A binder for this site on a PilZ domain-containing protein from Bacillaceae has to lay helices across a surface made mostly of β-strands. Aromatic and aliphatic side chains offer something to bury, but polar groups lie among them and need either a partner or access to water. All the effects described here come from structures predicted by computer and scored where the two chains meet, so nothing is measured.

Target sequence: MADERRIEPFRYSFNEPLPGFYNKKLSPNISGPLQVKDISLNGLRFSCDENPDLSMKDEVLLSFIYHKETYSAEGRIIWISSDNRTMTCGVNVFMFPESLRNEIYRLGESLNKNKNFI

Starting binder, 92 residues: GKLIEAFLKLSDADVVNLIWKIAEMVAAKLGNEEEAEKVLKNFKKKFFKAMEQDDREDFLEELKEAFLSYGDDEEEVEEELMKAIKEVLKAQ

Here is the predicted structure of the unmutated complex.
Amino acid sequence: MADERRIEPFRYSFNEPLPGFYNKKLSPNISGPLQVKDISLNGLRFSCDENPDLSMKDEVLLSFIYHKETYSAEGRIIWISSDNRTMTCGVNVFMFPESLRNEIYRLGESLNKNKNFI
Amino acid sequence: GKLIEAFLKLSDADVVNLIWKIAEMVAAKLGNEEEAEKVLKNFKKKFFKAMEQDDREDFLEELKEAFLSYGDDEEEVEEELMKAIKEVLKAQ
Repeated sequence: MADERRIEPFRYSFNEPLPGFYNKKLSPNISGPLQVKDISLNGLRFSCDENPDLSMKDEVLLSFIYHKETYSAEGRIIWISSDNRTMTCGVNVFMFPESLRNEIYRLGESLNKNKNFI
Repeated sequence: GKLIEAFLKLSDADVVNLIWKIAEMVAAKLGNEEEAEKVLKNFKKKFFKAMEQDDREDFLEELKEAFLSYGDDEEEVEEELMKAIKEVLKAQ
């Protein structure tokens, strides 16, 4: 198994989902608003209005705002759950920008410390 | 005015949904999906810039100017934008 200097990254759930937009990489006109629900170093989960043109294995470009900064991520949808005209998509992210990667890591350390004290 | 007060009360997620709603309204006026797509791309870019600079009033003014360029007078644009804001808030 992968034995990095760190074990598998945790998944941070945002108290307020992060607003942004998605589009399909190969069909950019297939796009819409999203909200990022949680994030890890390997992926993220977002919700959006139901879009039948989004499918498993689609490659997507994501843009979202966190702490007044815009971040972009590229990945592949690895699961979709639909409920009441809302889709929730899990994305395996190919690469995060280094600054976002560092922020995700910092969030994980902060969350673990809070759990250990309470 | 009433429009700017309502706009400044919107959350960031509400503003994102408003941009999408405005893009739909512009597409209906133009009857040209390709031009509407360009407008949406421009609004997205300006939204992200406004959020990074904490200047949502400038963004509202750009929305109004873009909407005016599609032929309605200022009063009609403000009524359409207020309607769109109310629809976004109702969808929550």

The binder presents helices 2 and 3 to the target's Phe21, Pro33 and Ile65. Every swap is in the binder, and each trial is compared with the parent sequence, the best design up to that point.

The first trial, p.Phe47Trp, enlarges a helix 3 ring that rests on target Phe21 and Ile65. It is inferior by the score. No reliable binding pose emerges, perhaps because the indole is too big for the space.

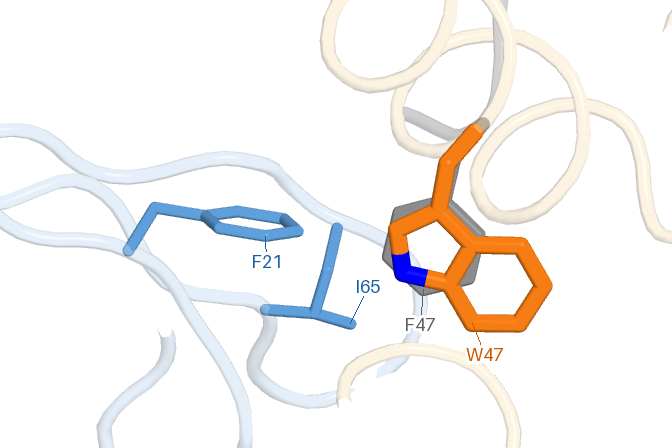
The p.Phe47Trp swap beside target Phe21 and Ile65, with the old side chain gray, the new one orange and target residues blue. Dashes in these pictures mark polar contacts in a single prediction; the text goes by what most predictions agree on, which may be fewer bonds.

In p.Trp20His + p.Lys38Glu, the helix 2 tryptophan being replaced covers target Ser31, Gly32 and Pro33, while the helix 3 lysine has no consistent partner. The score ranks the pair inferior. Its docking is uncertain, and neither swap can be singled out.

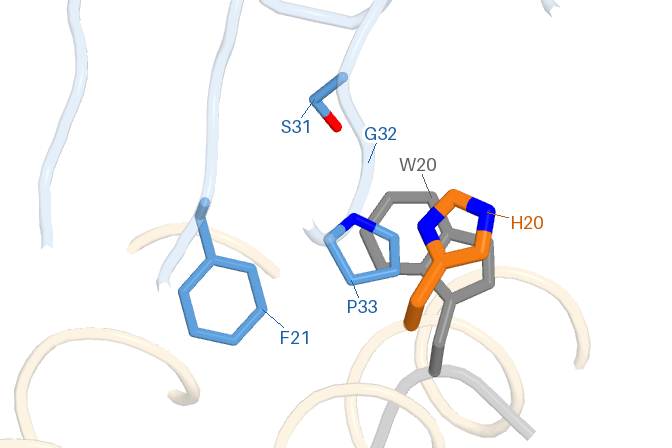
The p.Trp20His swap with target Phe21, Ser31, Gly32 and Pro33.

Next, p.Val16Thr puts a hydroxyl in place of a methyl on helix 2, where valine touches target Phe21 and Pro33. This is superior by the score and becomes the parent sequence. Thr16 keeps only the Phe21 contact. Binder Ala13 gains target Gln35 and binder Phe48 gains target Phe64, while binder Phe47 loses target Ile65. Less hydrocarbon at position 16 may let the helices settle differently.

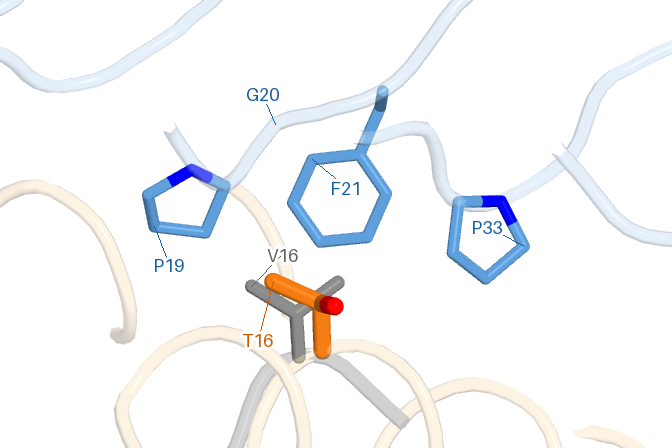
The p.Val16Thr swap with target Pro19, Gly20, Phe21 and Pro33.

The trial p.Lys44Gln + p.Phe47Trp changes two helix 3 residues that both lean on target Phe21. By the score it is far inferior, and no dependable pose is found. Tryptophan is suspect, given the first trial, but the glutamine's share is unknown.

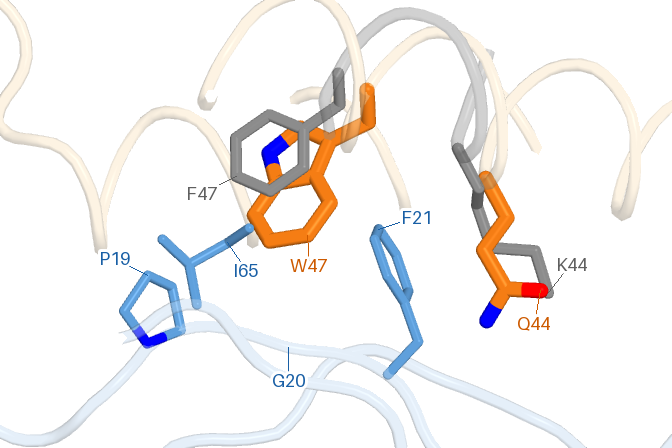
The p.Lys44Gln and p.Phe47Trp swaps with target Pro19, Gly20, Phe21 and Ile65.

With p.Glu33Met + p.Lys44Arg, helix 3 gives up a glutamate that grazes target Asn29 and the lysine lying on target Phe21. The result is much inferior by the score. The complex is too uncertain to show which contacts suffer.

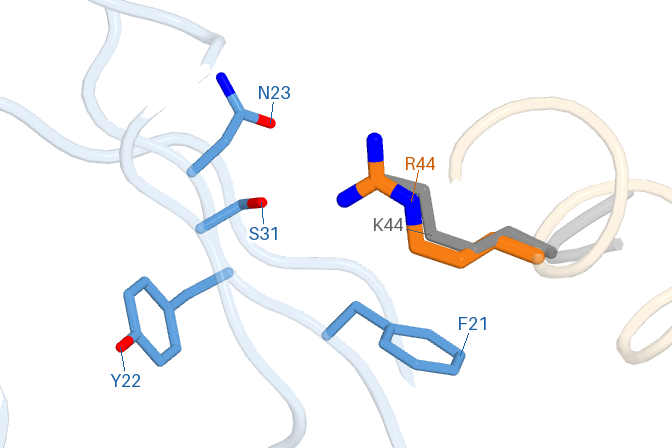
The p.Lys44Arg swap with target Phe21, Tyr22, Asn23 and Ser31.

On its own, p.Lys44Arg replaces that same lysine against target Phe21. It too is inferior by the score, though less severely. Arginine still lies on the ring, so the contacts do not explain the loss. The steeper fall in the previous trial suggests that binder Met33 adds a cost alongside arginine.

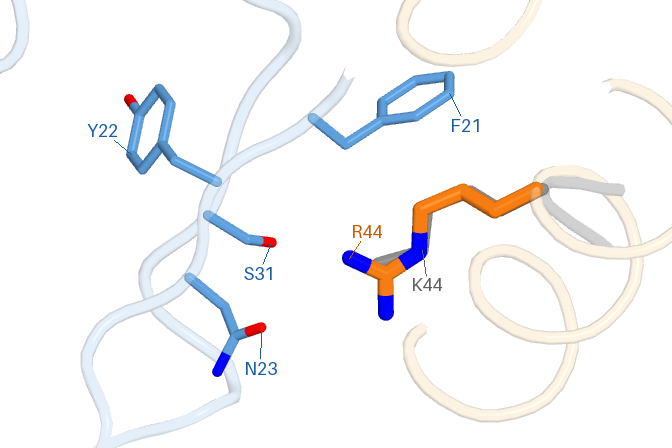
The p.Lys44Arg swap alone, with target Phe21, Tyr22, Asn23 and Ser31.

In p.Thr16Ala + p.Ile19Ala + p.Lys86Glu, the threonine sits on target Phe21, the helix 2 isoleucine just brushes it, and the helix 5 lysine makes no lasting target contact. The score finds this superior, and all three swaps are carried forward. Ala16 lightly touches target Pro19, Phe21 and Pro33, Ala19 and Glu86 have no regular partners, and binder Phe48 now reaches target Gly20. Trimming helix 2 plausibly allows a closer approach, though the credit cannot be divided.

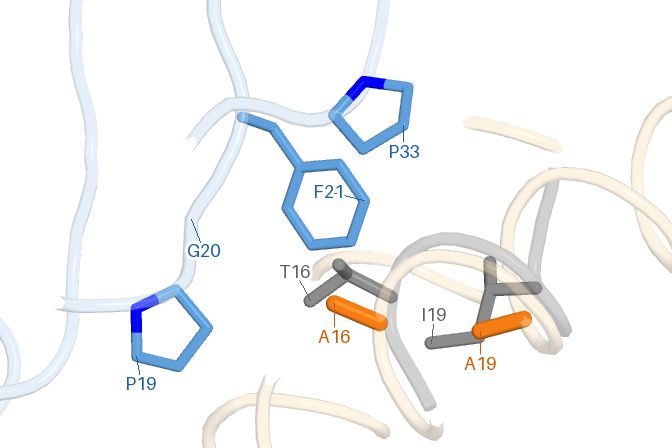
The p.Thr16Ala and p.Ile19Ala swaps with target Pro19, Gly20, Phe21 and Pro33.

Then p.Ala16Ile puts a branched side chain where alanine skims target Pro19, Phe21 and Pro33. This is inferior by a wide margin in the score, with no convincing pose. Taken with valine, threonine and alanine, it suggests that position 16 has little room for hydrophobic bulk.

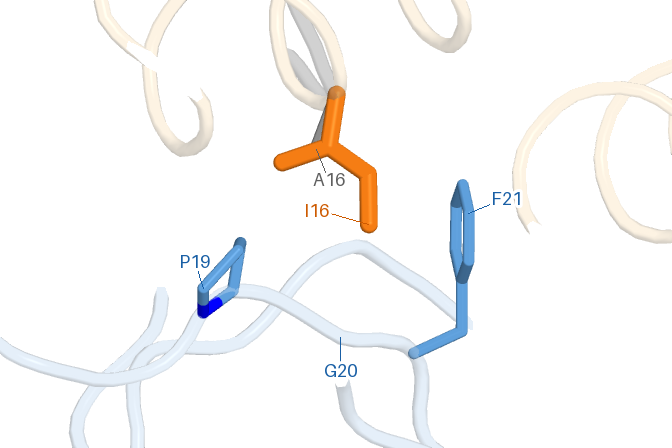
The p.Ala16Ile swap with target Pro19, Gly20 and Phe21.

Three acids change in p.Glu37Asp + p.Glu52Ala + p.Asp54Tyr. On helix 3, Glu37 touches target Asn29 and Glu52 hydrogen-bonds to target Thr70, including its backbone; in the following loop, Asp54 forms a salt bridge with target Lys68. The combination is far inferior by the score. Asp37 loses steady contact, Ala52 merely grazes target Ile65 and Lys68, and Tyr54 packs against and hydrogen-bonds to Lys68 without pairing its charge. Any of these losses could contribute.

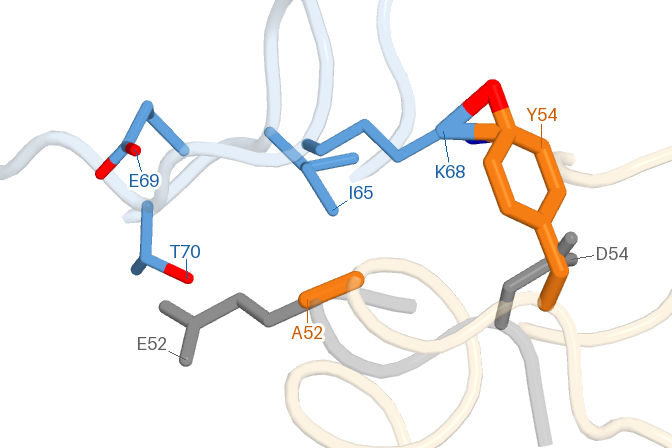
The p.Glu52Ala and p.Asp54Tyr swaps with target Ile65, Lys68, Glu69 and Thr70.

The trial p.Trp20His + p.Glu62Asp replaces the indole now spanning target Phe21, Ser31, Gly32 and Pro33, along with a helix 4 glutamate that has no stable target contact. Superior by the score, it becomes the parent sequence. His20 still covers Ser31 through Pro33 and adds a hydrogen bond to the Ser31 backbone, while Asp62 stays unengaged. Binder Ala16 settles onto target Phe21, and binder Asn17 onto target Pro33. A small polar ring probably suits this exposed backbone. Histidine fared differently in the second trial, so the accompanying swap or the changed parent sequence evidently matters.

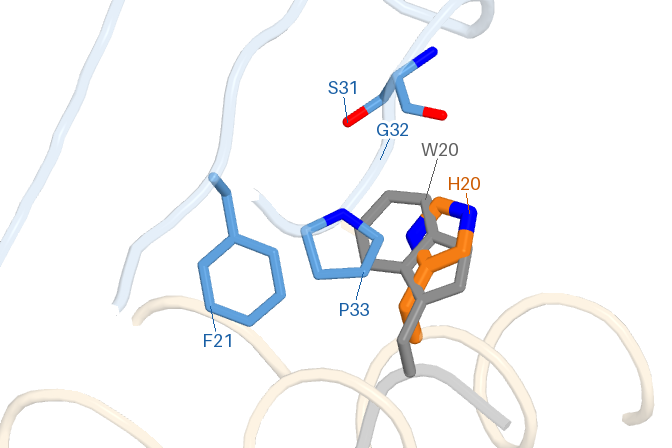
The p.Trp20His swap with target Phe21, Ser31, Gly32 and Pro33.

In p.Asn17Tyr + p.Glu52Asp, the helix 2 asparagine rests on target Pro33 and the glutamate hydrogen-bonds to target Thr70. The score places the variant far below the parent sequence. Tyr17 keeps Pro33 and reaches target Asp49, but Asp52, one methylene shorter, loses Thr70 and only brushes target Lys68. Both trials that remove this hydrogen bond do badly, which suggests it matters, although neither isolates it.

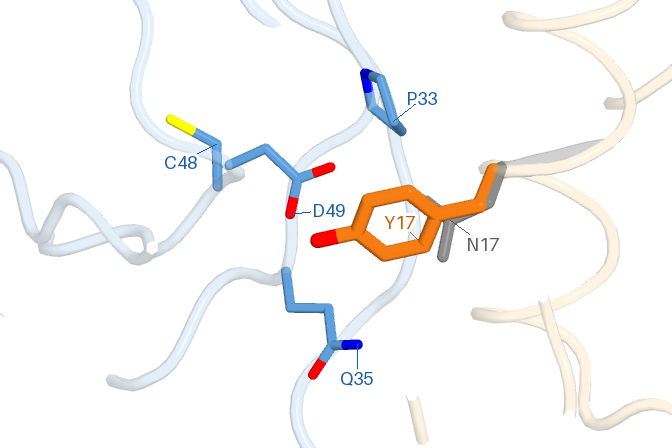
The p.Asn17Tyr swap with target Pro33, Gln35, Cys48 and Asp49.

For p.Glu37Ser + p.Lys44Phe, the outgoing glutamate touches target Pro28, and the lysine both lies on target Phe21 and hydrogen-bonds to target Ser31. This pair is greatly inferior by the score and has no trustworthy pose. Phenylalanine cannot supply that hydrogen bond and serine has little reach, so either could be responsible.

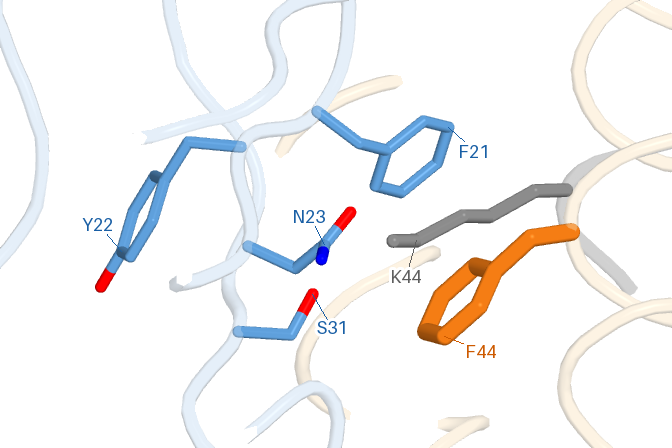
The p.Lys44Phe swap, laid onto the parent's pose, with target Phe21, Tyr22, Asn23 and Ser31.

The trial p.Lys44Gln + p.Ser69Asp changes the same lysine, with its contacts to target Phe21 and Ser31, and a helix 4 serine without a steady partner. It proves superior by the score, and both swaps are kept. Gln44 stays on Phe21 and hydrogen-bonds to target Asn23 instead, binder Leu40 picks up target Asn29, and Asp69 remains unengaged. A slim, neutral amide may suit this border between ring and polar groups. That points to Trp47 in the fourth trial, though the parent sequences differ.

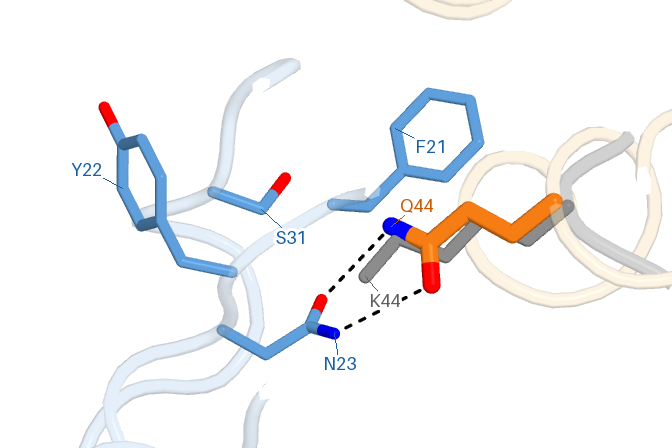
The p.Lys44Gln swap with target Phe21, Tyr22, Asn23 and Ser31.

On helix 2, p.Asp12Glu + p.His20Ser alters an aspartate that grazes target Pro19 and the histidine that covers target Ser31 through Pro33 and bonds to the Ser31 backbone. The score judges it far inferior, and the binder's placement becomes uncertain. Serine is probably too small to cover that stretch, but the longer acid may also contribute.

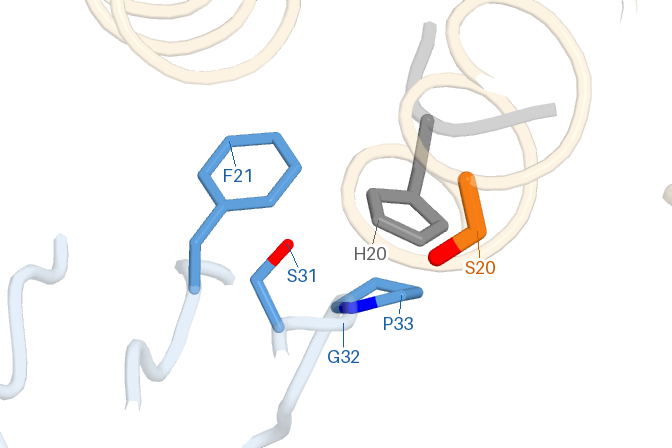
The p.His20Ser swap, laid onto the parent's pose, with target Phe21, Ser31, Gly32 and Pro33.

A charge reversal, p.Glu33Lys, replaces a glutamate now hydrogen-bonded to target Asn29 through side-chain and backbone contacts. The score is essentially unchanged, so the parent sequence stands. Lysine simply rests against Asn29, suggesting that these hydrogen bonds are worth little more than the bonds to water they replace.

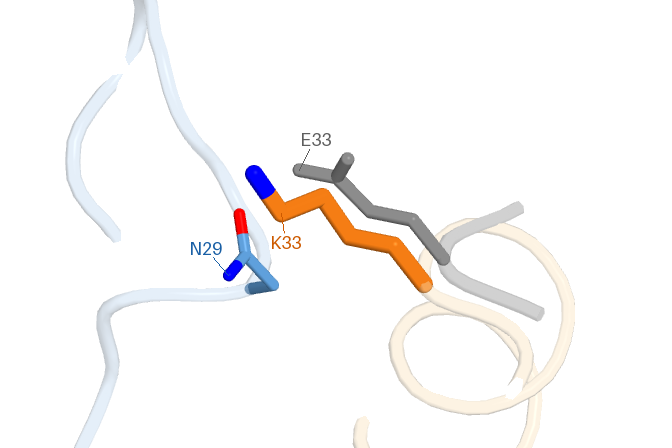
The p.Glu33Lys swap with target Asn29.

With p.Leu40Ile, the branch point moves in a helix 3 side chain that touches target Asn29. It is about level by the score and is not adopted. Ile40 lightly touches target Asn23, Asn29 and Ser31, while binder Glu33 loses a hydrogen bond to Asn29 and binder Asp54 loses its packing against target Lys68. These peripheral details seem to count for little.

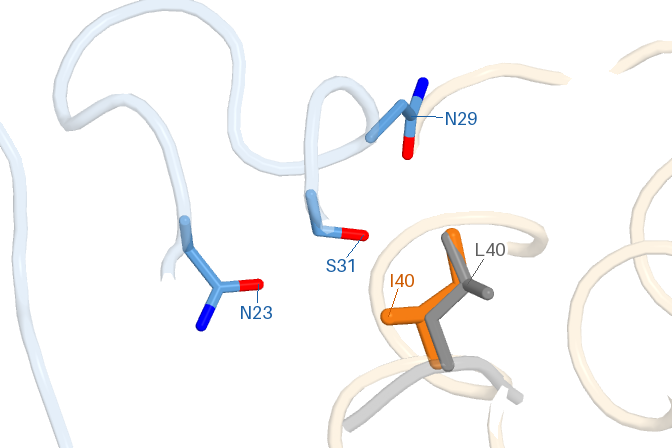
The p.Leu40Ile swap with target Asn23, Asn29 and Ser31.

The best design comes from the thirteenth trial and carries p.Val16Ala + p.Ile19Ala + p.Trp20His + p.Lys44Gln + p.Glu62Asp + p.Ser69Asp + p.Lys86Glu. It is far superior to the start by the score, and its interface is predicted with confidence.

Final sequence: GKLIEAFLKLSDADVANLAHKIAEMVAAKLGNEEEAEKVLKNFQKKFFKAMEQDDREDFLEDLKEAFLDYGDDEEEVEEELMKAIEEVLKAQ

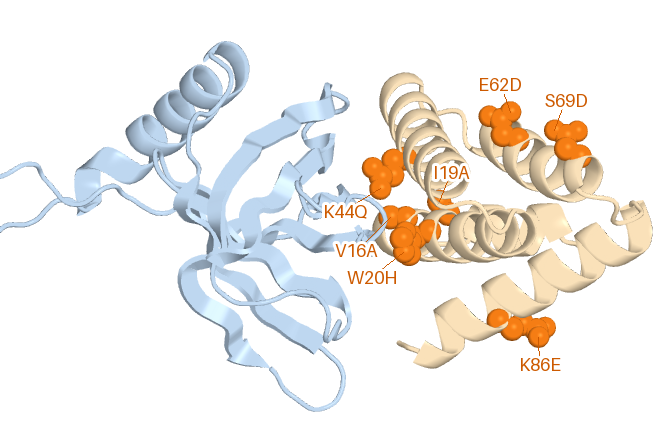
The whole final complex, with the target pale blue, the binder pale orange and side chains that differ from the start as orange spheres.

For this target, the predictions favor a hydrophobic center on helix 3. Binder Phe47 lies on target Pro19 and Phe21, binder Met51 on target Ile65, and binder Phe48 across target Gly20, Phe21, Ser63 through Ile65, and Thr70, although positions 48 and 51 are never varied. Helix 2 does best with a small residue at 16 facing target Phe21 and, in this setting, a polar ring at 20 that bonds to the target Ser31 backbone.

Around that center, the models favor glutamine at binder 44 for target Phe21 and Asn23, a glutamate at 52 long enough to reach target Thr70, and an acid at 54 for target Lys68, all on evidence from combined swaps. Binder positions 33 and 40, near target Asn29, tolerate lysine and isoleucine respectively. The clearest things to avoid are isoleucine at 16, arginine at 44 and tryptophan at 47, each of which enlarges a side chain next to target Phe21 and is predicted to make a poorer interface on its own.